# A nanobody against a Nocardia SCP2 domain-containing protein

The target was an SCP2 domain-containing protein from Nocardia.

Target sequence: MAATSKLEYVSPEWLDAVASIVAGLLRGHDLDALDYCLCEDLTDPPPGRANTPAGTLSWFIRIRDNTFEVGGGTVDEPTVRIVADYATHHDLSRRIWAGNPDAIAAARHRRHLATTSGQLRVEGDLPAAPPTIRELITHLHDPVAEITA

Starting nanobody, numbered sequentially along the chain: DVQLVESGGGLVQPGGSLRLSCAYSGSDFRLSSLDWYRQAPGKERELVAGIRVGLGDGADSTNYADSVKGRFTISRDSAKNTVYLQMNSLKPEDTAVYYCNAIMKRRYGARQYWGQGTQVTVSS

Backbone model:
């Protein structure tokens, strides 16, 4: 029995749902040694959607002090920052991978092309993230895509 | 100011039953998930059963270790802020200290908490 309702990307309701998804993915993991923050700054969001003075629609996941937070807005010094245009990133974030190797490879290739073209920028070393963080990021995609309008 | 209080452990013969309780409290926090782990002497701590509170009005979901499926049942009574582990058909290999582990959520963020543990001994 599953009922899926779509939530506006990076809305308060969406952030609450993502926090619940993150909680589920972190179950049983020891968070004591982790100090990590992933921030996404989405540029050129739809009119009225920006939530930062710089005009981005931003959100973050922070793990620190044996706790985590999912919040709206930007962070001054995250461990990794992703800066991407809203339209491209919104489209990519809604695509279900469902363990399809071709879909995953296509997403990775598109991310690479967006990075080289300047449509997406990653500050920090995302591949070097601790195993718990890498697992979180990997498994977060589809559940979030399923709830995103 | 979150508190987890485990109870219900004890000594029981093989084939017997016990019900463990984990009562959680804390203003401004709501349960996101609660797991029962166990640790026997000289062994690593292992997940026994877990419950994840459903999103919105969705149903809770549960999961079990293969070694306890069909014998243990996890359930939640939200009115009493308590999660139960009903343990039936107990075996000597179920002997361990049982711990509850809860993720408690508020509007932004959540925190993991561990209980102090309760001893379950299954012996002739």
């Amino acid at each position: 029995m599953a009922a899926t309702s779509k939530l506006e990307y990076v809305s308060p309701e969406w952030l609450d749902a993502v926090a619940s998804i993150v909680a589920g993915l972190l179950r049983g993991h020891d968070l004591d040694a982790l100090d990590y923050c992933l921030c996404e700054d989405l540029t050129d969001p739809p009119p009225g959607r920006a939530n930062t003075p710089a005009g981005t629609l931003s959100w973050f996941i922070r793990i620190r002090d044996n706790t985590f937070e999912v919040g709206g807005g930007t962070v001054d010094e995250p461990t990794v920052r992703i800066v991407a245009d809203y339209a491209t990133h919104h489209d990519l974030s809604r695509r279900i991978w469902a363990g399809n190797p071709d879909a995953i490879a296509a997403a990775r290739h598109r991310r690479h092309l967006a990075t080289t073209s300047g449509q997406l920028r990653v500050e920090g070393d995302l591949p070097a993230a601790p195993p718990t963080i890498r697992e979180l990021i990997t498994h977060l995609h589809d559940p979030v895509a399923e709830i995103t309008a | 100011d979150v508190q987890l209080v485990e109870s219900g452990g004890g000594l029981v013969q093989p084939g017997g039953s016990l019900r463990l309780s984990c009562a959680y409290s804390g203003s401004d926090f709501r349960l996101s998930s609660l797991d029962w782990y166990r640790q026997a002497p000289g062994k690593e701590r292992e997940l026994v059963a877990g419950i994840r509170v459903g999103l919105g009005d969705g149903a809770d979901s549960t999961n079990y270790a293969d070694s306890v499926k069909g014998r243990f049942t996890i359930s939640r009574d939200s009115a009493k802020n308590t999660v139960y582990l009903q343990m039936n058909s107990l075996k000597p290999e179920d002997t361990a200290v049982y711990y509850c582990n809860a993720i408690m959520k508020r509007r932004y963020g959540a925190r993991q908490y561990w209980g102090q543990g309760t001893q379950v001994t299954v012996s002739s």

Every structure and outcome here was computed by a prediction model, and no binding was ever measured.

## Around the target's Arg27 and Asp16

We begin with D35V, which sent computed binding down. Asp35, in the binder's CDR1, had rested against the target's Arg27 and formed a salt bridge with it. Valine has no charge to offer, and the model no longer placed the nanobody with confidence, suggesting that this ion pair helped anchor it. The starting design remained the baseline.

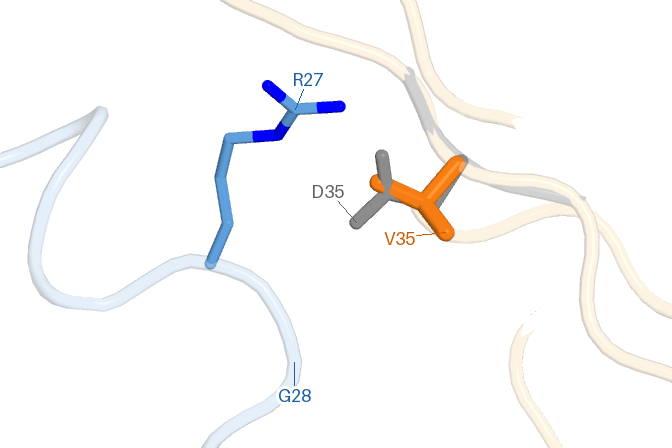
D35V overlaid on the earlier pose near Arg27 and Gly28, with the old side chain gray, the new one orange and target residues blue. Dashes in these pictures mark polar contacts in a single prediction; the text follows the consensus of the predictions, so the two can differ.

G50R was disfavored by the calculation. The binder's Gly50, in CDR2, had only grazed the target's Arg27, and with arginine there, no reliable pose emerged. A long, positive side chain might have crowded or repelled Arg27, though without a pose that was only an inference.

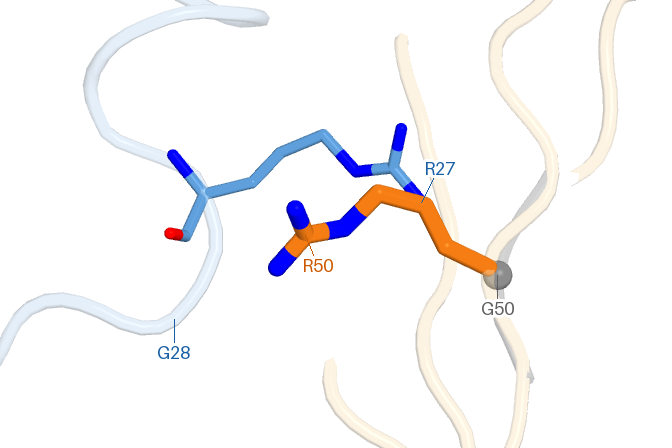
G50R overlaid on the earlier pose, beside the target's Arg27 and Gly28.

With K105E, computed binding stayed about level. Lys105 in CDR3 had formed a salt bridge with the target's Asp16 and leaned on Ala19, whereas glutamate put two negative charges together. But the pose shifted: the binder's Arg106 paired with the target's Glu69, Arg111 settled against that same glutamate, and Ala110 gained a backbone hydrogen bond with Val70. These contacts may have offset the loss. The baseline kept its lysine.

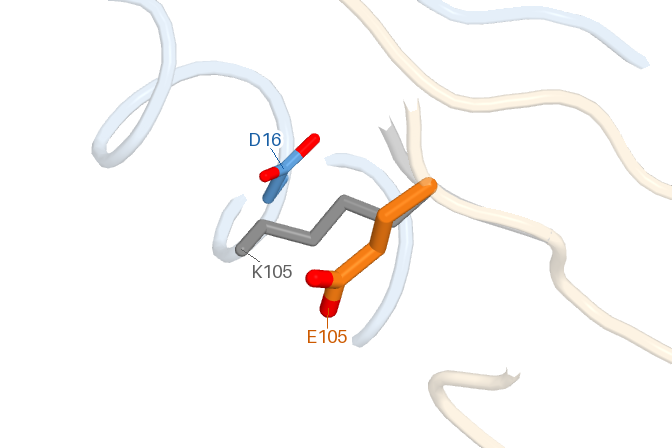
K105E beside the target's Asp16, with the old binder overlaid on the new pose.

D35Q+G50E was expected to hurt. The candidate removed the binder's Asp35 salt bridge and put an acid at position 50, also near the target's Arg27, but yielded no dependable pose. Moving the charge evidently did not replace the original pairing. Since both charges had now fared poorly at position 50, space there may have been tight, although losing Asp35 could alone explain this result.

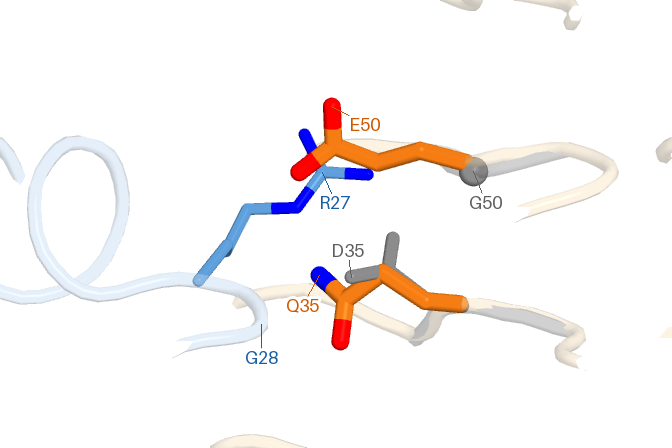
D35Q+G50E overlaid on the earlier pose, near the target's Arg27 and Gly28.

## CDR3 along the target's strand

G109I drove computed binding sharply up. Gly109 in CDR3 had merely brushed the target's strand at Phe68, Glu69 and Val70, while isoleucine lay against Glu69. Two hydrogen bonds also appeared, from the binder's Tyr108 backbone to the target's Asp16, and from Arg111 to the target's Thr67. Isoleucine is branched near its backbone and suits extended chains, so it may have steadied the loop as well as adding contact. This candidate became the baseline.

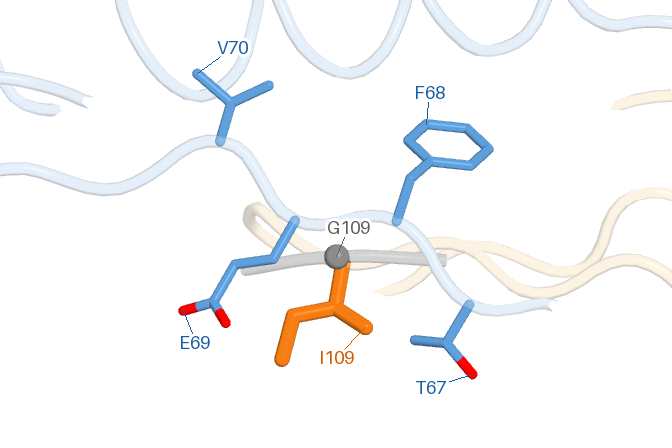
G109I beside the target's Thr67, Phe68, Glu69 and Val70.

The calculation strongly disfavored D35W+Q112T. Besides giving up the Asp35 salt bridge, it replaced the binder's Gln112, which had hydrogen-bonded to the backbone of the target's His29 and Leu31, rested on Leu31, and paired backbones with Asn66. The shorter threonine would probably struggle to reach as far. The model could not settle on a pose, and either mutation might have been responsible.

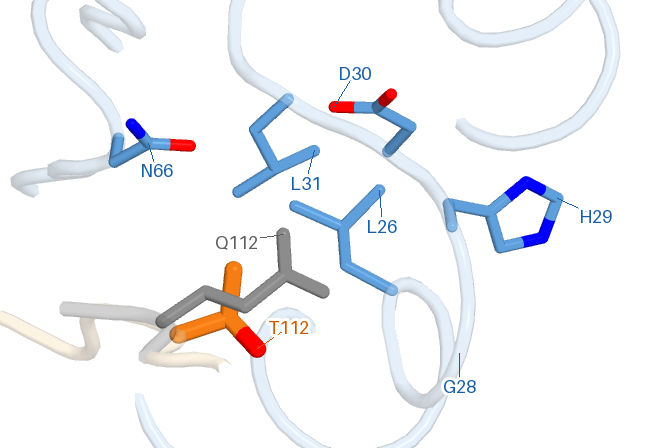
Q112T overlaid on the earlier pose, among the target's Leu26, Gly28, His29, Asp30, Leu31 and Asn66.

Computed binding went down with R52T+I109L, even though each new side chain made a new contact. In CDR2, Arg52 had hardly reached the target's Gly24 and Arg27, whereas threonine hydrogen-bonded to Arg27. Leu109 touched the target's Thr67 as well as Glu69. However, the binder's Tyr108 lost its backbone hydrogen bond to Asp16. Leucine might have supported the loop less well than isoleucine, but the contacts did not clearly explain the drop.

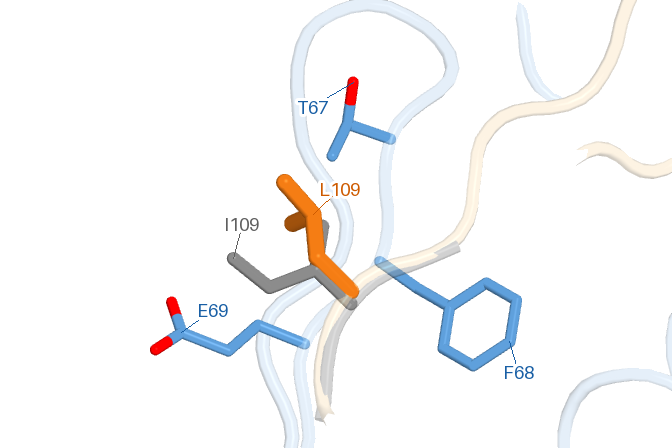
I109L beside the target's Thr67, Phe68 and Glu69.

## The helix face and its surroundings

S32Y+K105M was strongly favored by the calculation and became the new baseline. Ser32 in CDR1 had scarcely reached the target's Ala23; tyrosine covered Ala23 and Gly24 and hydrogen-bonded to the Gly24 backbone. Met105 kept the lysine's contacts with the target's Ala19 and Ser20 and extended to Ala23. It gave up the salt bridge to Asp16, but the binder's Arg107 took that over, while Tyr108 lost its contact with Pro12 and its backbone hydrogen bond to Asp16.

Why might this have worked? The small residues on this helix leave a shallow surface that a ring and a flexible, nonpolar chain could cover well. Because the mutations came together, neither could be credited alone.

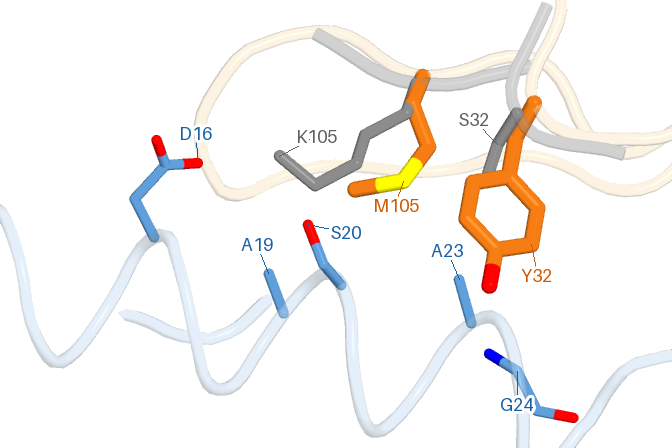
S32Y+K105M against the target's Asp16, Ala19, Ser20, Ala23 and Gly24.

Y32Q+S33Q was expected to hurt badly. In place of tyrosine's hold on the helix, Gln32 only skimmed the target's Ser20, and Gln33 barely met Arg27, against which the binder's Ser33 had rested. The pose shifted, with Met105 leaving the target's Ala19 and Arg107 no longer lying against Asp16. New contacts, including the binder's Tyr37 on Gly28, did not compensate. Two flexible, polar side chains apparently fitted less well than a ring beside a small residue.

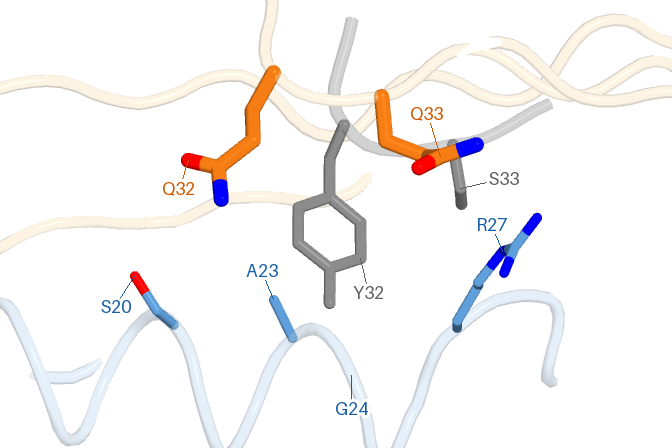
Y32Q+S33Q near the target's Ser20, Ala23, Gly24 and Arg27.

I51R left computed binding essentially unchanged. Isoleucine and arginine alike made only glancing contact with the target's Arg27 from this CDR2 position. Elsewhere, the binder's Tyr37 and Gln112 picked up contacts with Gly28, and Ile103 with Phe68, while hydrogen bonds to the target's Arg27, Thr67 and Leu31 dropped out. The exchanges seemed to cancel, and the baseline stood.

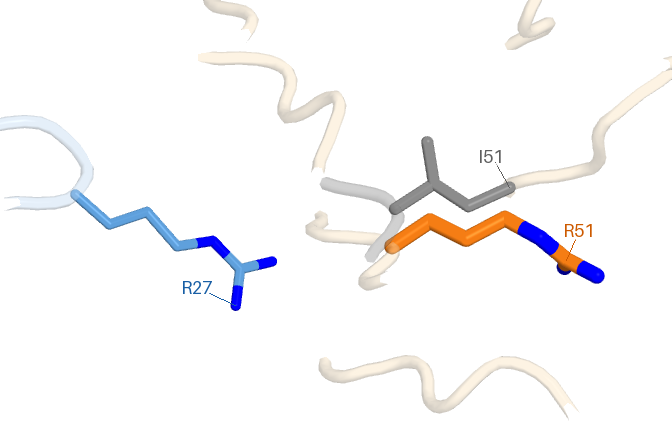
I51R near the target's Arg27.

With I109K+R111Y, computed binding fell steeply. Lys109 still lay against the target's Glu69, but formed no salt bridge despite the opposite charge. Tyr111 touched the target's Thr67 without arginine's hydrogen bond. Farther away, the binder's Arg107 lost its pairing with Asp16, and framework residue Asn63 lost its hydrogen bond to Arg27, although Gln112 gained one to Gly28. The pair may have disturbed how the whole loop sat.

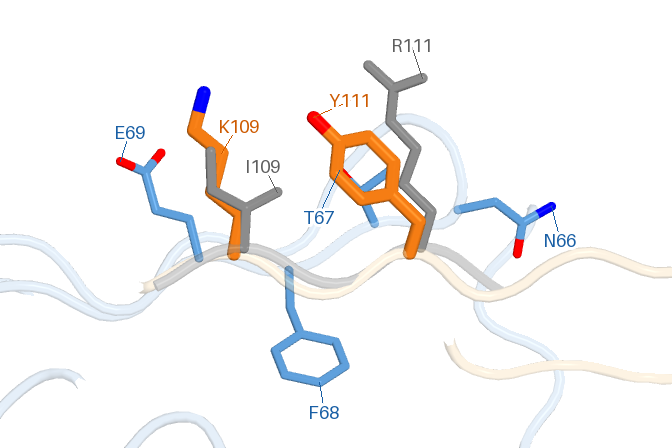
I109K+R111Y beside the target's Asn66, Thr67, Phe68 and Glu69.

The calculation was indifferent to Y32F+N101L, which was not carried forward. Phenylalanine still covered the target's Ala23 and Gly24, but without tyrosine's hydrogen bond. In CDR3, Asn101 had made no consistent contact, and leucine just grazed the target's Gly28. The binder's Arg52 also no longer sat close to the like-charged Arg27. Unless these changes masked a loss, the ring at position 32 mattered more than its hydroxyl.

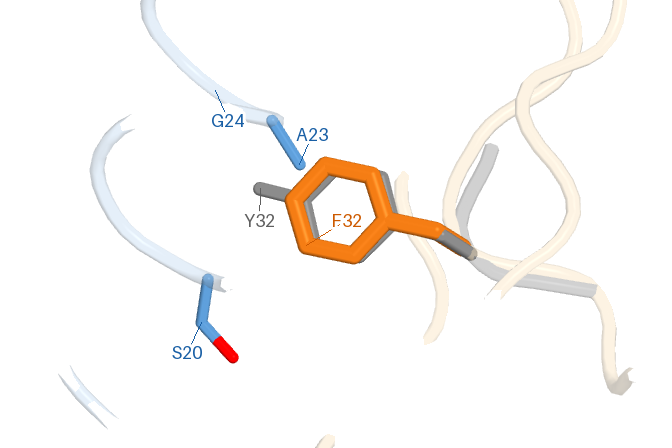
Y32F beside the target's Ser20, Ala23 and Gly24.

## CDR3 between helix and strand

D35W+R107N was heavily disfavored. It removed the binder's salt bridges at both ends of the helix face, from Asp35 to the target's Arg27 and from Arg107 to its Asp16. Neither tryptophan nor asparagine is charged, and no trustworthy pose remained. Since every replacement of Asp35 had ended this way, the candidate said little about Arg107 alone.

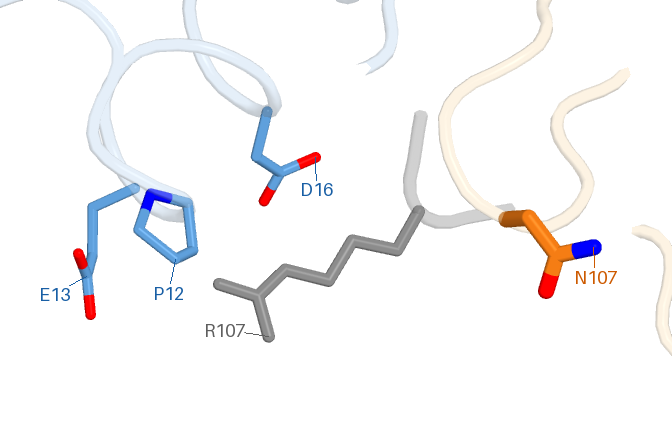
R107N overlaid on the earlier pose, near the target's Pro12, Glu13 and Asp16.

A110G moved computed binding up and joined the baseline. The binder's Ala110 had both pressed against the target's Phe68 and shared a backbone hydrogen bond with it. Glycine kept that bond, and with the methyl group gone, the binder's Ile103 and Met105 both reached Phe68. Removing a small side chain apparently let larger nonpolar neighbors close in on the ring.

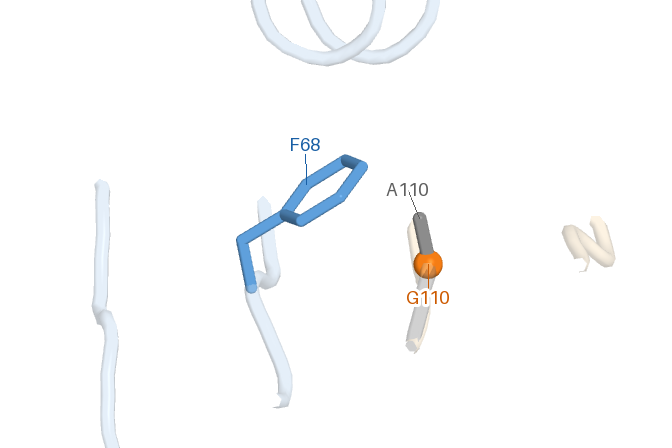
A110G beside the target's Phe68.

Y108A was expected neither to help nor to hurt. The binder's Tyr108 had lain across the target's Pro12, Leu15 and Asp16. Alanine gave up that coverage but kept the backbone hydrogen bond with Val70, touched Val70 itself, and added a backbone hydrogen bond to Asp16. The main chain may have mattered more here than the ring. The baseline retained tyrosine.

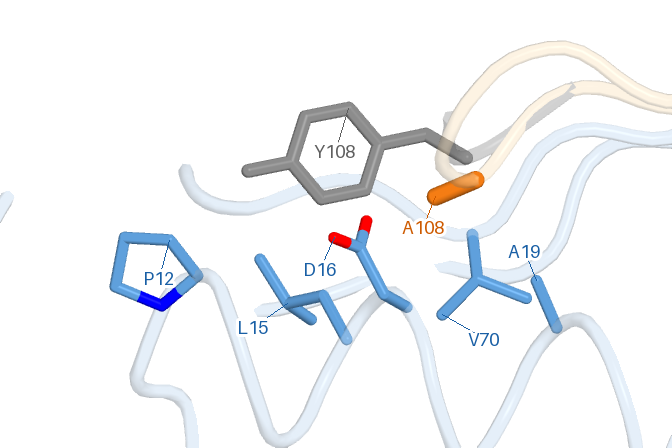
Y108A among the target's Pro12, Leu15, Asp16, Ala19 and Val70.

## What the target wanted

The best design overall carried S32Y+K105M+G109I+A110G. Its computed binding was far above that of the starting nanobody, and its interface was predicted with confidence.

Final sequence: DVQLVESGGGLVQPGGSLRLSCAYSGSDFRLYSLDWYRQAPGKERELVAGIRVGLGDGADSTNYADSVKGRFTISRDSAKNTVYLQMNSLKPEDTAVYYCNAIMMRRYIGRQYWGQGTQVTVSS

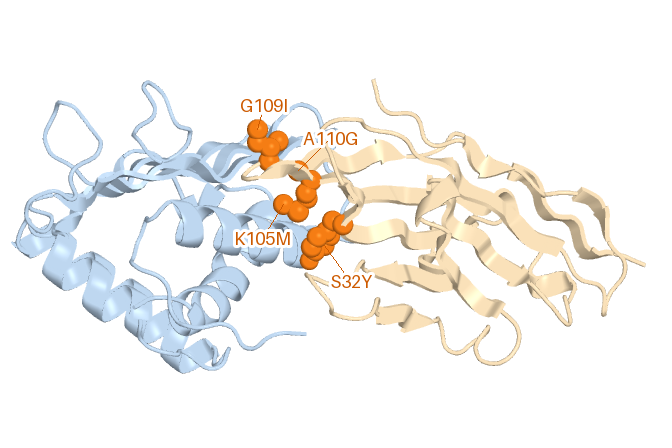
The whole final complex, with the target pale blue, the binder pale orange and side chains that differ from the start as orange spheres.

Around the target's Arg27, the predictions favored the binder's Asp35 as a charged partner, supported by Ser33 and Asn63, with glycine left at position 50. Over the helix at Ala19, Ala23 and Gly24, they favored an aromatic ring at binder position 32 together with methionine at 105, while Arg107 supplied the charge for the target's Asp16.

Along the target's strand, they favored backbone pairing from binder positions 108, 110 and 112. Isoleucine at 109 suited the surface of Glu69, and glycine at 110 appeared to give Ile103 and Met105 access to Phe68. The binder's Arg111 and Gln112 held Thr67 and the loop at His29 and Leu31, though neither was tested alone. Positions 51 and 108 each tolerated a very different side chain.

The predictions argued against replacing Asp35 or putting long, charged residues at position 50. With less certainty, because the mutations came in pairs, they also argued against glutamines at 32 and 33, and against trading Ile109 for leucine or lysine.